# A nanobody against a NIPSNAP domain-containing protein

The target is a NIPSNAP domain-containing protein from Oxalobacteraceae: MSMNLVVLIKIKYGRVEEAVSILKEIAQFLEPHGWKLLASYTPFIGDLGHLYDIWEVPDANAVPNALTALAGNKKWEEVFARWSDVCESEHISVCAKVI

The starting binder is a nanobody (VHH): QVQLVESGGGLAKPGGSLRLSCVATGTDVRFANLGWYRQAPGKDRELVAEITLLLFKKYADSVKGRFTISRDDAKNAVYLQMSDLKSEDTAVYYCNIQEYDFEHPGGDPKDYWGQGTRVTVSS

The predicted pose of the binder on its target:
């Protein structure tokens, strides 16, 4: 059964556009492992400098399986390092779809 | 049923190193955020380092560049490599696991805590 991850990310000041570009690269690496980026939102008003990333995964094991499969992939590790550099914090929610 | 076994604490000199280890049983750390917290006498427990189930690492400002968190999901373990130790690092260090329930989403993750391991840094 598919499920959703909602990831709230605080981005370093002034780097949201950079983070969006890196997120597109991350999504390309995760897509072959069944991850689908449904949307990414950034507030115009409210908590500026954040991303709300909405992912769909096919099952719970898709999360560790993707990360295990990508471990040691040099291109992935370079992209993930750039992602880690633009992010200040990350909060993960495993969500039920209510509508 | 969940047990967290911490080790690696002890006495160190300023500038020294220690490696903390925490091994979990009764849970699967692949579905968890893993962390280290510390509590000095008379202070509130504070986050030292966290590594999420998506591998993002976060550190307290006071330990950035000196401490490194890592996880070994095959061993069901989380580690804290402590370098360039200072007297202000003296505290009881606690392992934390925030376990997500992917079978029943929408609930809060469950927190589990170790008993703590003491780190003392003195000249």
């Amino acid at each position: 059964m598919s499920m959703n991850l909602v990831v709230l990310i605080k981005i370093k000041y002034g780097r949201v556009e950079e983070a969006v570009s890196i997120l597109k690269e991350i999504a390309q690496f995760l897509e072959p492992h069944g991850w689908k980026l449904l949307a990414s939102y950034t507030p115009f008003i409210g908590d500026l400098g954040h991303l709300y990333d909405i992912w769909e995964v096919p099952d719970a094991n898709a999360v560790p399986n993707a990360l295990t499969a990508l471990a040691g992939n040099k291109k992935w590790e370079e992209v993930f390092a750039r992602w880690s550099d633009v992010c200040e914090s990350e909060h993960i929610s495993v969500c039920a779809k209510v509508i | 049923q969940v047990q967290l076994v911490e080790s690696g604490g002890g006495l160190a000199k300023p500038g020294g190193s220690l490696r903390l280890s925490c091994v979990a049983t009764g849970t699967d750390v692949r579905f968890a955020n893993l962390g280290w917290y510390r509590q000095a006498p008379g202070k509130d427990r504070e986050l030292v380092a966290e590594i999420t189930l998506l591998l993002f690492k976060k550190y307290a400002d006071s330990v950035k560049g000196r401490f490194t968190i890592s996880r070994d999901d095959a061993k069901n373990a989380v580690y804290l490599q402590m370098s360039d130790l200072k007297s202000e690092d003296t505290a009881v260090y606690y392992c934390n696991i925030q376990e997500y329930d992917f079978e029943h989403p929408g609930g809060d993750p469950k927190d589990y805590w170790g008993q703590g391991t003491r780190v003392t840094v003195s000249s």

Residues are numbered sequentially along each chain, without an antibody numbering scheme. The site on the target joins helices, bearing Ala60, Val63, Pro64, Leu67 and Phe80, to strands, bearing Met3, Val7, Glu90, Ile92 and Val94. The nanobody's CDR1 lies against the helical side, CDR2 spans helices and strands, and CDR3 runs along the stretch from target Ile92 to Ala96.

Every structure and every effect on binding described here is a computed prediction, not a measurement. Each mutant is built on the current lead, the best design so far, and compared with it.

## 1. L55W+G106N

The L55W+G106N mutant is predicted to strengthen binding. In CDR2, Leu55 rests against target Leu67 and Phe80; Trp55 keeps Leu67 and exchanges Phe80 for Ala71. In CDR3, Asn106 only grazes target Val94, giving up the backbone hydrogen bond made by Gly106. Elsewhere, binder Leu53 gains contact with target Val63, while binder Thr52 leaves target Ile92.

A broad indole plausibly suits this nonpolar helical surface, although the two mutations cannot be credited separately. Both are carried forward in the current lead.

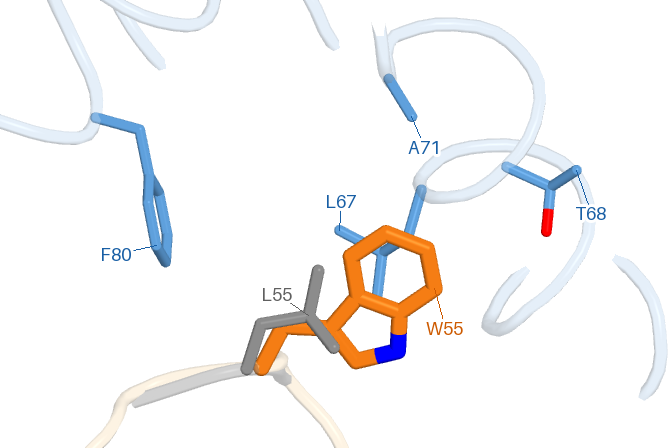
L55W beside target Leu67, Thr68, Ala71 and Phe80, with the old side chain gray, the new one orange and target residues blue. Dashes in these pictures mark polar contacts in a single prediction; the discussion ignores those that don't recur across predictions.

## 2. L53N+Y100G

With L53N+Y100G, predicted binding weakens sharply, and the complex cannot be modelled with confidence. In the current lead, Leu53 of CDR2 touches target Val63 and Ile92. Tyr100 of CDR3 covers target Ile92 and Val94 and hydrogen-bonds to the Ile92 backbone. Asparagine is polar and glycine has no side chain, so the pair probably strips nonpolar cover from Ile92 on two fronts.

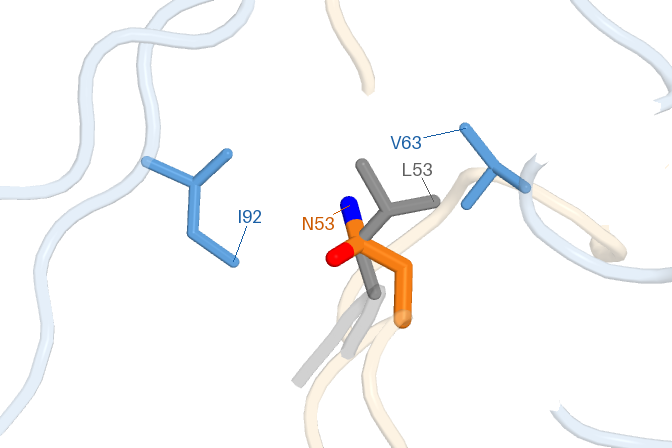
L53N near target Val63 and Ile92, with the mutant overlaid on the earlier design's pose.

## 3. R30T+L54Q

R30T+L54Q is predicted to weaken binding greatly, leaving no reliable placement for the nanobody. Before mutation, Arg30 of CDR1 leans on target Pro64, and Leu54 of CDR2 sits among target Val7, Trp35, Glu90 and Ile92. A glutamine amide would be costly to bury in these mostly hydrophobic surroundings, but the shorter threonine at 30 may share the blame.

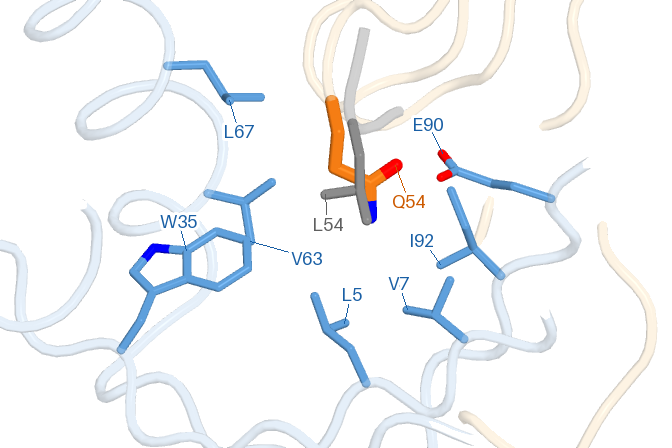
L54Q, overlaid on the earlier design's pose, among target Leu5, Val7, Trp35, Val63, Leu67, Glu90 and Ile92.

## 4. K58L

The single mutation K58L is predicted to weaken binding severely, and no trustworthy pose emerges. Lys58 of CDR2 only brushes target Glu88 and Ser89. Leucine removes a positive charge near a glutamate, but such marginal contacts do not explain so large an effect.

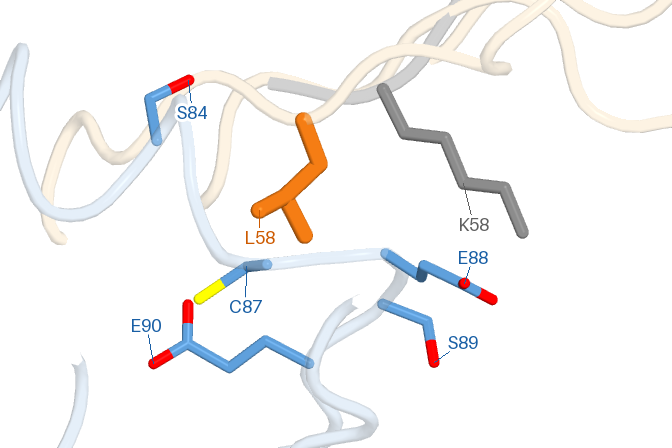
K58L with target Ser84, Cys87, Glu88, Ser89 and Glu90.

## 5. K58P+D108A

K58P+D108A leaves predicted binding essentially unchanged and is not adopted. Pro58 loses the lysine's light touch on target Glu88 and Ser89, while CDR3 position 108 makes no lasting contact as either aspartate or alanine. The lysine's charge is therefore dispensable, at least when Asp108 goes too. Why leucine fares so differently at 58 remains unclear.

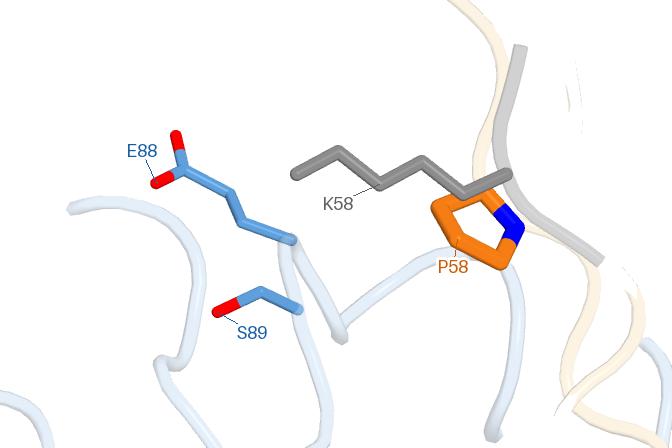
K58P with target Glu88 and Ser89.

## 6. F56L

F56L is predicted to strengthen binding. Phe56 of CDR2 lies against target Ser84, Cys87, Glu88, Ser89 and Glu90, and Leu56 retains all of these except Glu88. The gain thus comes without a new partner. One possible reading is that a smaller, more flexible hydrophobic side chain settles more easily where helix and strand meet. This mutant becomes the current lead.

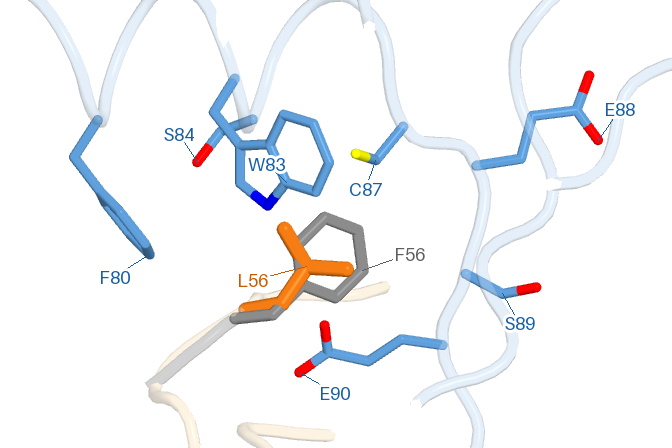
F56L among target Phe80, Trp83, Ser84, Cys87, Glu88, Ser89 and Glu90.

## 7. F31I+Y100D

Combining F31I with Y100D is predicted to weaken binding drastically, and the binder's position becomes uncertain. In the current lead, Phe31 of CDR1 spreads over target Ala60, Asn61 and Pro64, while binder Tyr100 packs against target Ile92 and Val94. Aspartate would bring a charge to those hydrocarbon side chains and is probably too short to reproduce the tyrosine's hydrogen bond. This pair alone cannot apportion the loss.

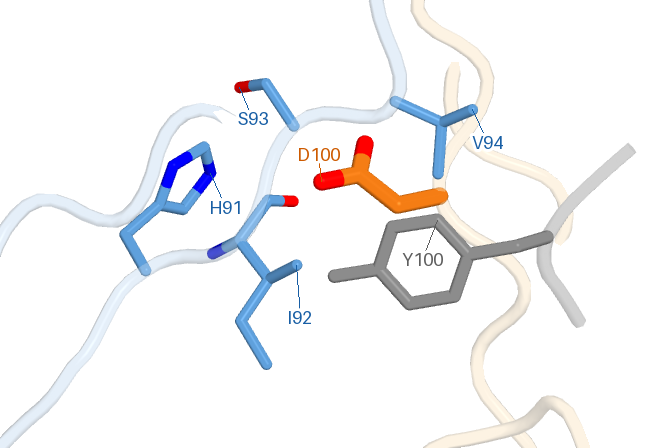
Y100D, overlaid on the earlier design's pose, beside target His91, Ile92, Ser93 and Val94.

## 8. F31I

On its own, F31I is predicted to weaken binding. Ile31 still touches target Pro64 but no longer reaches Ala60 or Asn61. Hydrophobicity is conserved, so the reach and flat face of the phenyl ring seem to be what matters. The loss is smaller than with F31I+Y100D, which implicates the aspartate in that mutant's further decline.

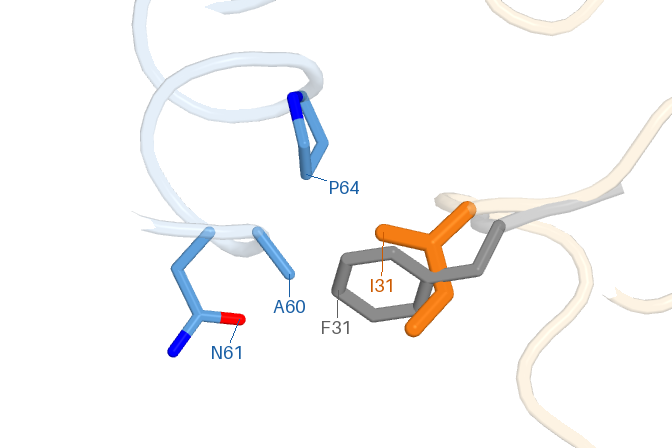
F31I with target Ala60, Asn61 and Pro64.

## 9. R30W+F102I

A large weakening of binding is predicted for R30W+F102I. Trp30 keeps the arginine's contact with target Pro64 and adds Ala60. In CDR3, however, Phe102 bridges target Met3, Ala60 and Val94, whereas Ile102 touches only Ala60. Binder Phe31 also changes partners, leaving target Asn61 and Pro64 for Val94. Either the bulky tryptophan or the shorter isoleucine could drive this rearrangement, and the added contacts do not compensate.

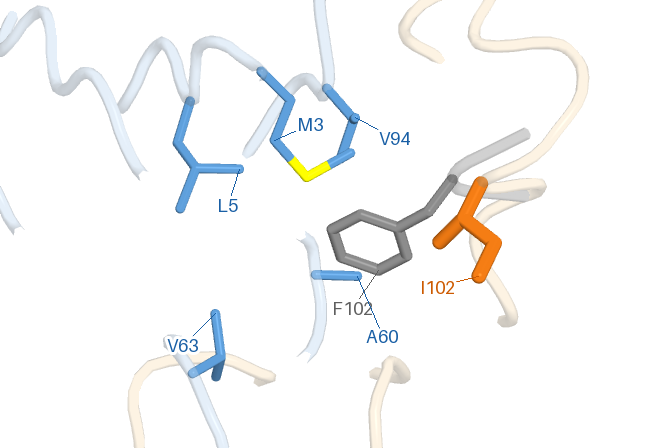
F102I among target Met3, Leu5, Ala60, Val63 and Val94.

## 10. F102Y+P105E

The CDR3 pair F102Y+P105E is predicted to weaken binding substantially. Neither new residue keeps a steady hold on the target. Lost are the contacts of Phe102 with target Met3, Ala60 and Val94, and those of Pro105 with target Val94, Cys95 and Ala96. Binder Leu53 also parts from target Val63, and binder Tyr100 from target Val94. Both mutations add polarity against a largely nonpolar surface, and removing proline may loosen the loop as well.

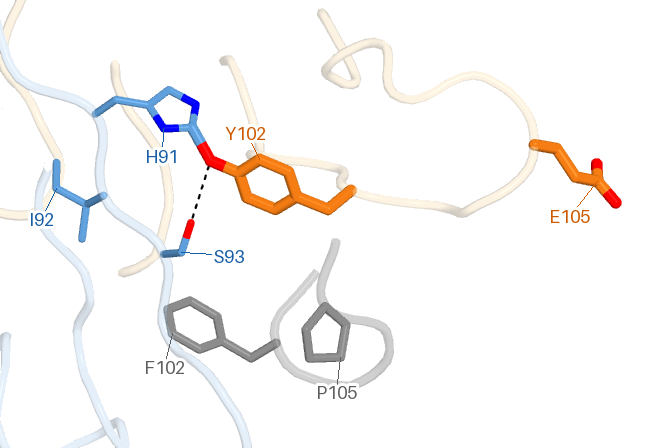
F102Y+P105E with target His91, Ile92 and Ser93, the earlier binder overlaid on the mutant's pose.

## 11. R30L+L54K

For R30L+L54K, predicted binding is far weaker, with no dependable model of the complex. In the current lead, binder Arg30 touches target Pro64 and binder Leu54 packs against target Val7 and Ile92. Lysine, like glutamine earlier, would put a polar group into a hydrophobic spot. Both mutants also replace Arg30, however, so neither isolates the role of Leu54.

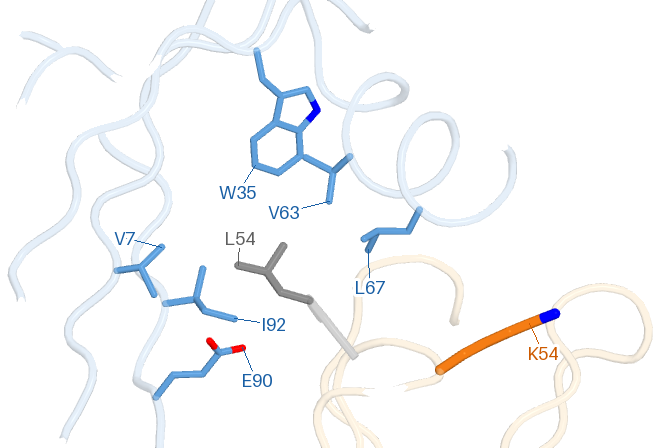
L54K, overlaid on the earlier design's pose, among target Val7, Trp35, Val63, Leu67, Glu90 and Ile92.

## 12. N106S

N106S makes no appreciable difference to predicted binding, and the current lead keeps its asparagine. Asn106 skims target Val94, Cys95 and Ala96, while Ser106 skims only Val94. This peripheral position seems to have no particular need for the amide. That hints that Trp55 supplies the gain in the first mutant, although L55W is never tested alone.

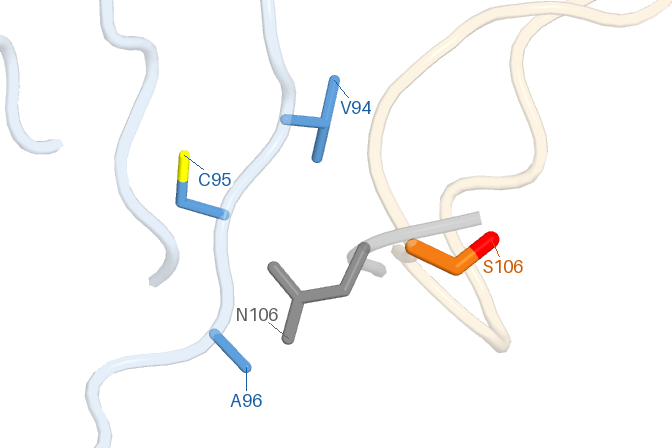
N106S with target Val94, Cys95 and Ala96.

## 13. L56R+F102M

L56R+F102M is predicted to weaken binding by a wide margin. Arg56 keeps target Cys87 and Glu90, trades Ser84 and Ser89 for Phe80 and Trp83, and forms a salt bridge with Glu90. Met102 holds target Ala60 and Val94 but loses Met3. The cost may lie in shedding water from the arginine, in replacing a rigid ring with a flexible chain, or in both. A new salt bridge evidently does not guarantee a better design.

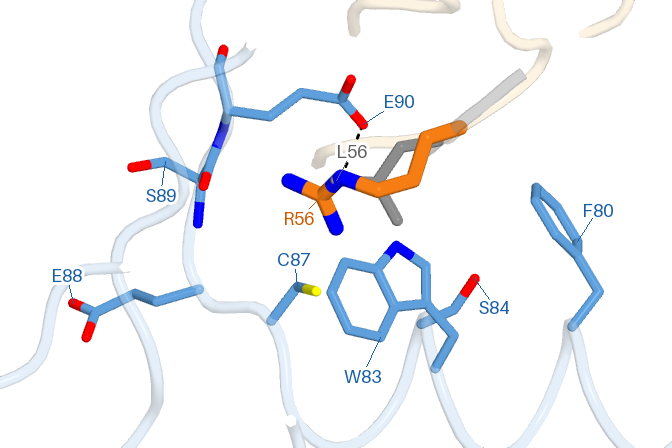
L56R among target Phe80, Trp83, Ser84, Cys87, Glu88, Ser89 and Glu90.

## 14. F102S

F102S alone is predicted to weaken binding greatly. The small, polar serine keeps none of the phenylalanine's contacts with target Met3, Ala60 and Val94. The loss spreads: binder Leu53 leaves target Val63, and binder Tyr100 and Pro105 both leave target Val94. Phe102 appears to be an anchor that also holds other binder residues against the surface.

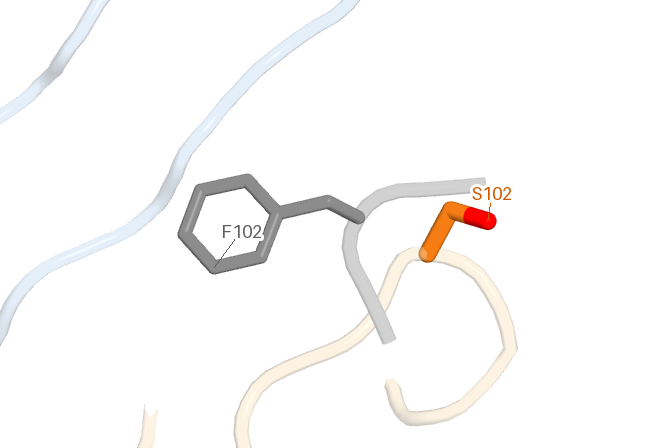
F102S, with the earlier binder overlaid on the mutant's pose and no target residue drawn.

## 15. Y100T

Predicted binding weakens steeply with Y100T. Thr100 makes no persistent contact, forfeiting both the packing on target Ile92 and Val94 and the hydrogen bond to the Ile92 backbone. Binder Leu53, Phe102 and Pro105 lose target Val63, Met3 and Val94, respectively. Threonine has a hydroxyl, but presumably lacks the length and aromatic surface needed here, a shortcoming shared by glycine and aspartate.

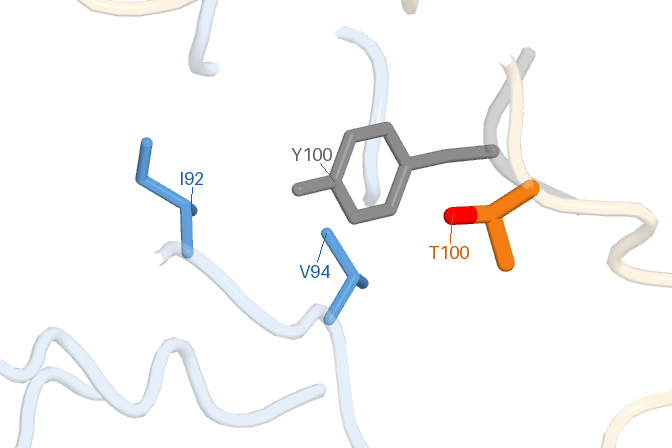
Y100T with target Ile92 and Val94.

## 16. F102Y

F102Y, which adds just one hydroxyl, is predicted to weaken binding strongly. Tyr102 keeps target Ala60 but loses Met3 and Val94. Binder Tyr100 gives up its hydrogen bond to target Ile92, while binder Leu53 and Leu56 lose target Val63 and Ser89, respectively. The nonpolar site probably offers the hydroxyl neither room nor a partner. A large loss therefore occurs even without the P105E that accompanied this mutation earlier.

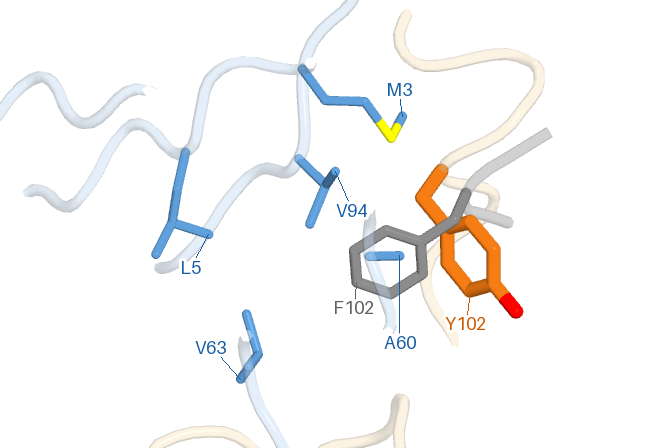
F102Y among target Met3, Leu5, Ala60, Val63 and Val94.

## The best design and what the target wants

The best design is the sixth mutant, carrying L55W+F56L+G106N relative to the start. Its interface is modelled with confidence, and it is predicted to bind far more strongly than the starting nanobody.

Its sequence is: QVQLVESGGGLAKPGGSLRLSCVATGTDVRFANLGWYRQAPGKDRELVAEITLLWLKKYADSVKGRFTISRDDAKNAVYLQMSDLKSEDTAVYYCNIQEYDFEHPNGDPKDYWGQGTRVTVSS

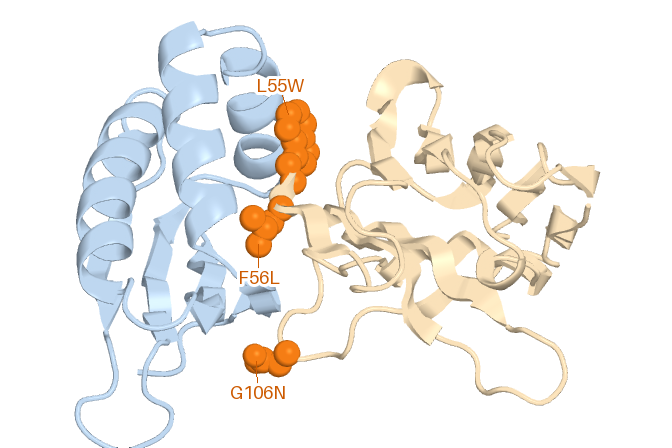
The whole final complex, with the target pale blue, the binder pale orange and side chains that differ from the start as orange spheres.

The predictions favor a mostly hydrophobic binder surface with closely fitted aromatic rings. The clearest preferences are in CDR3: phenylalanine at 102, bridging target Met3, Ala60 and Val94, and tyrosine at 100, covering target Ile92 and Val94 while bonding to the strand's backbone. In CDR1, phenylalanine at 31 is favored over isoleucine against the target helix.

In CDR2, leucine is favored over phenylalanine at 56, and Thr52 supplies a hydrogen bond to target Glu90. Trp55 against target Leu67 and Ala71 belongs to the best design, and Leu53, Leu54, Arg30 and CDR3's Pro105 seem worth keeping, though each is changed only in a pair. Binder positions 106 and 108 appear more tolerant.

The predictions argue against shrinking the rings at 31, 100 and 102, adding even a hydroxyl at 102, or placing leucine at 58. Less directly, they disfavor polar or charged groups against the target's nonpolar patch around Val7, Val63, Ile92 and Val94.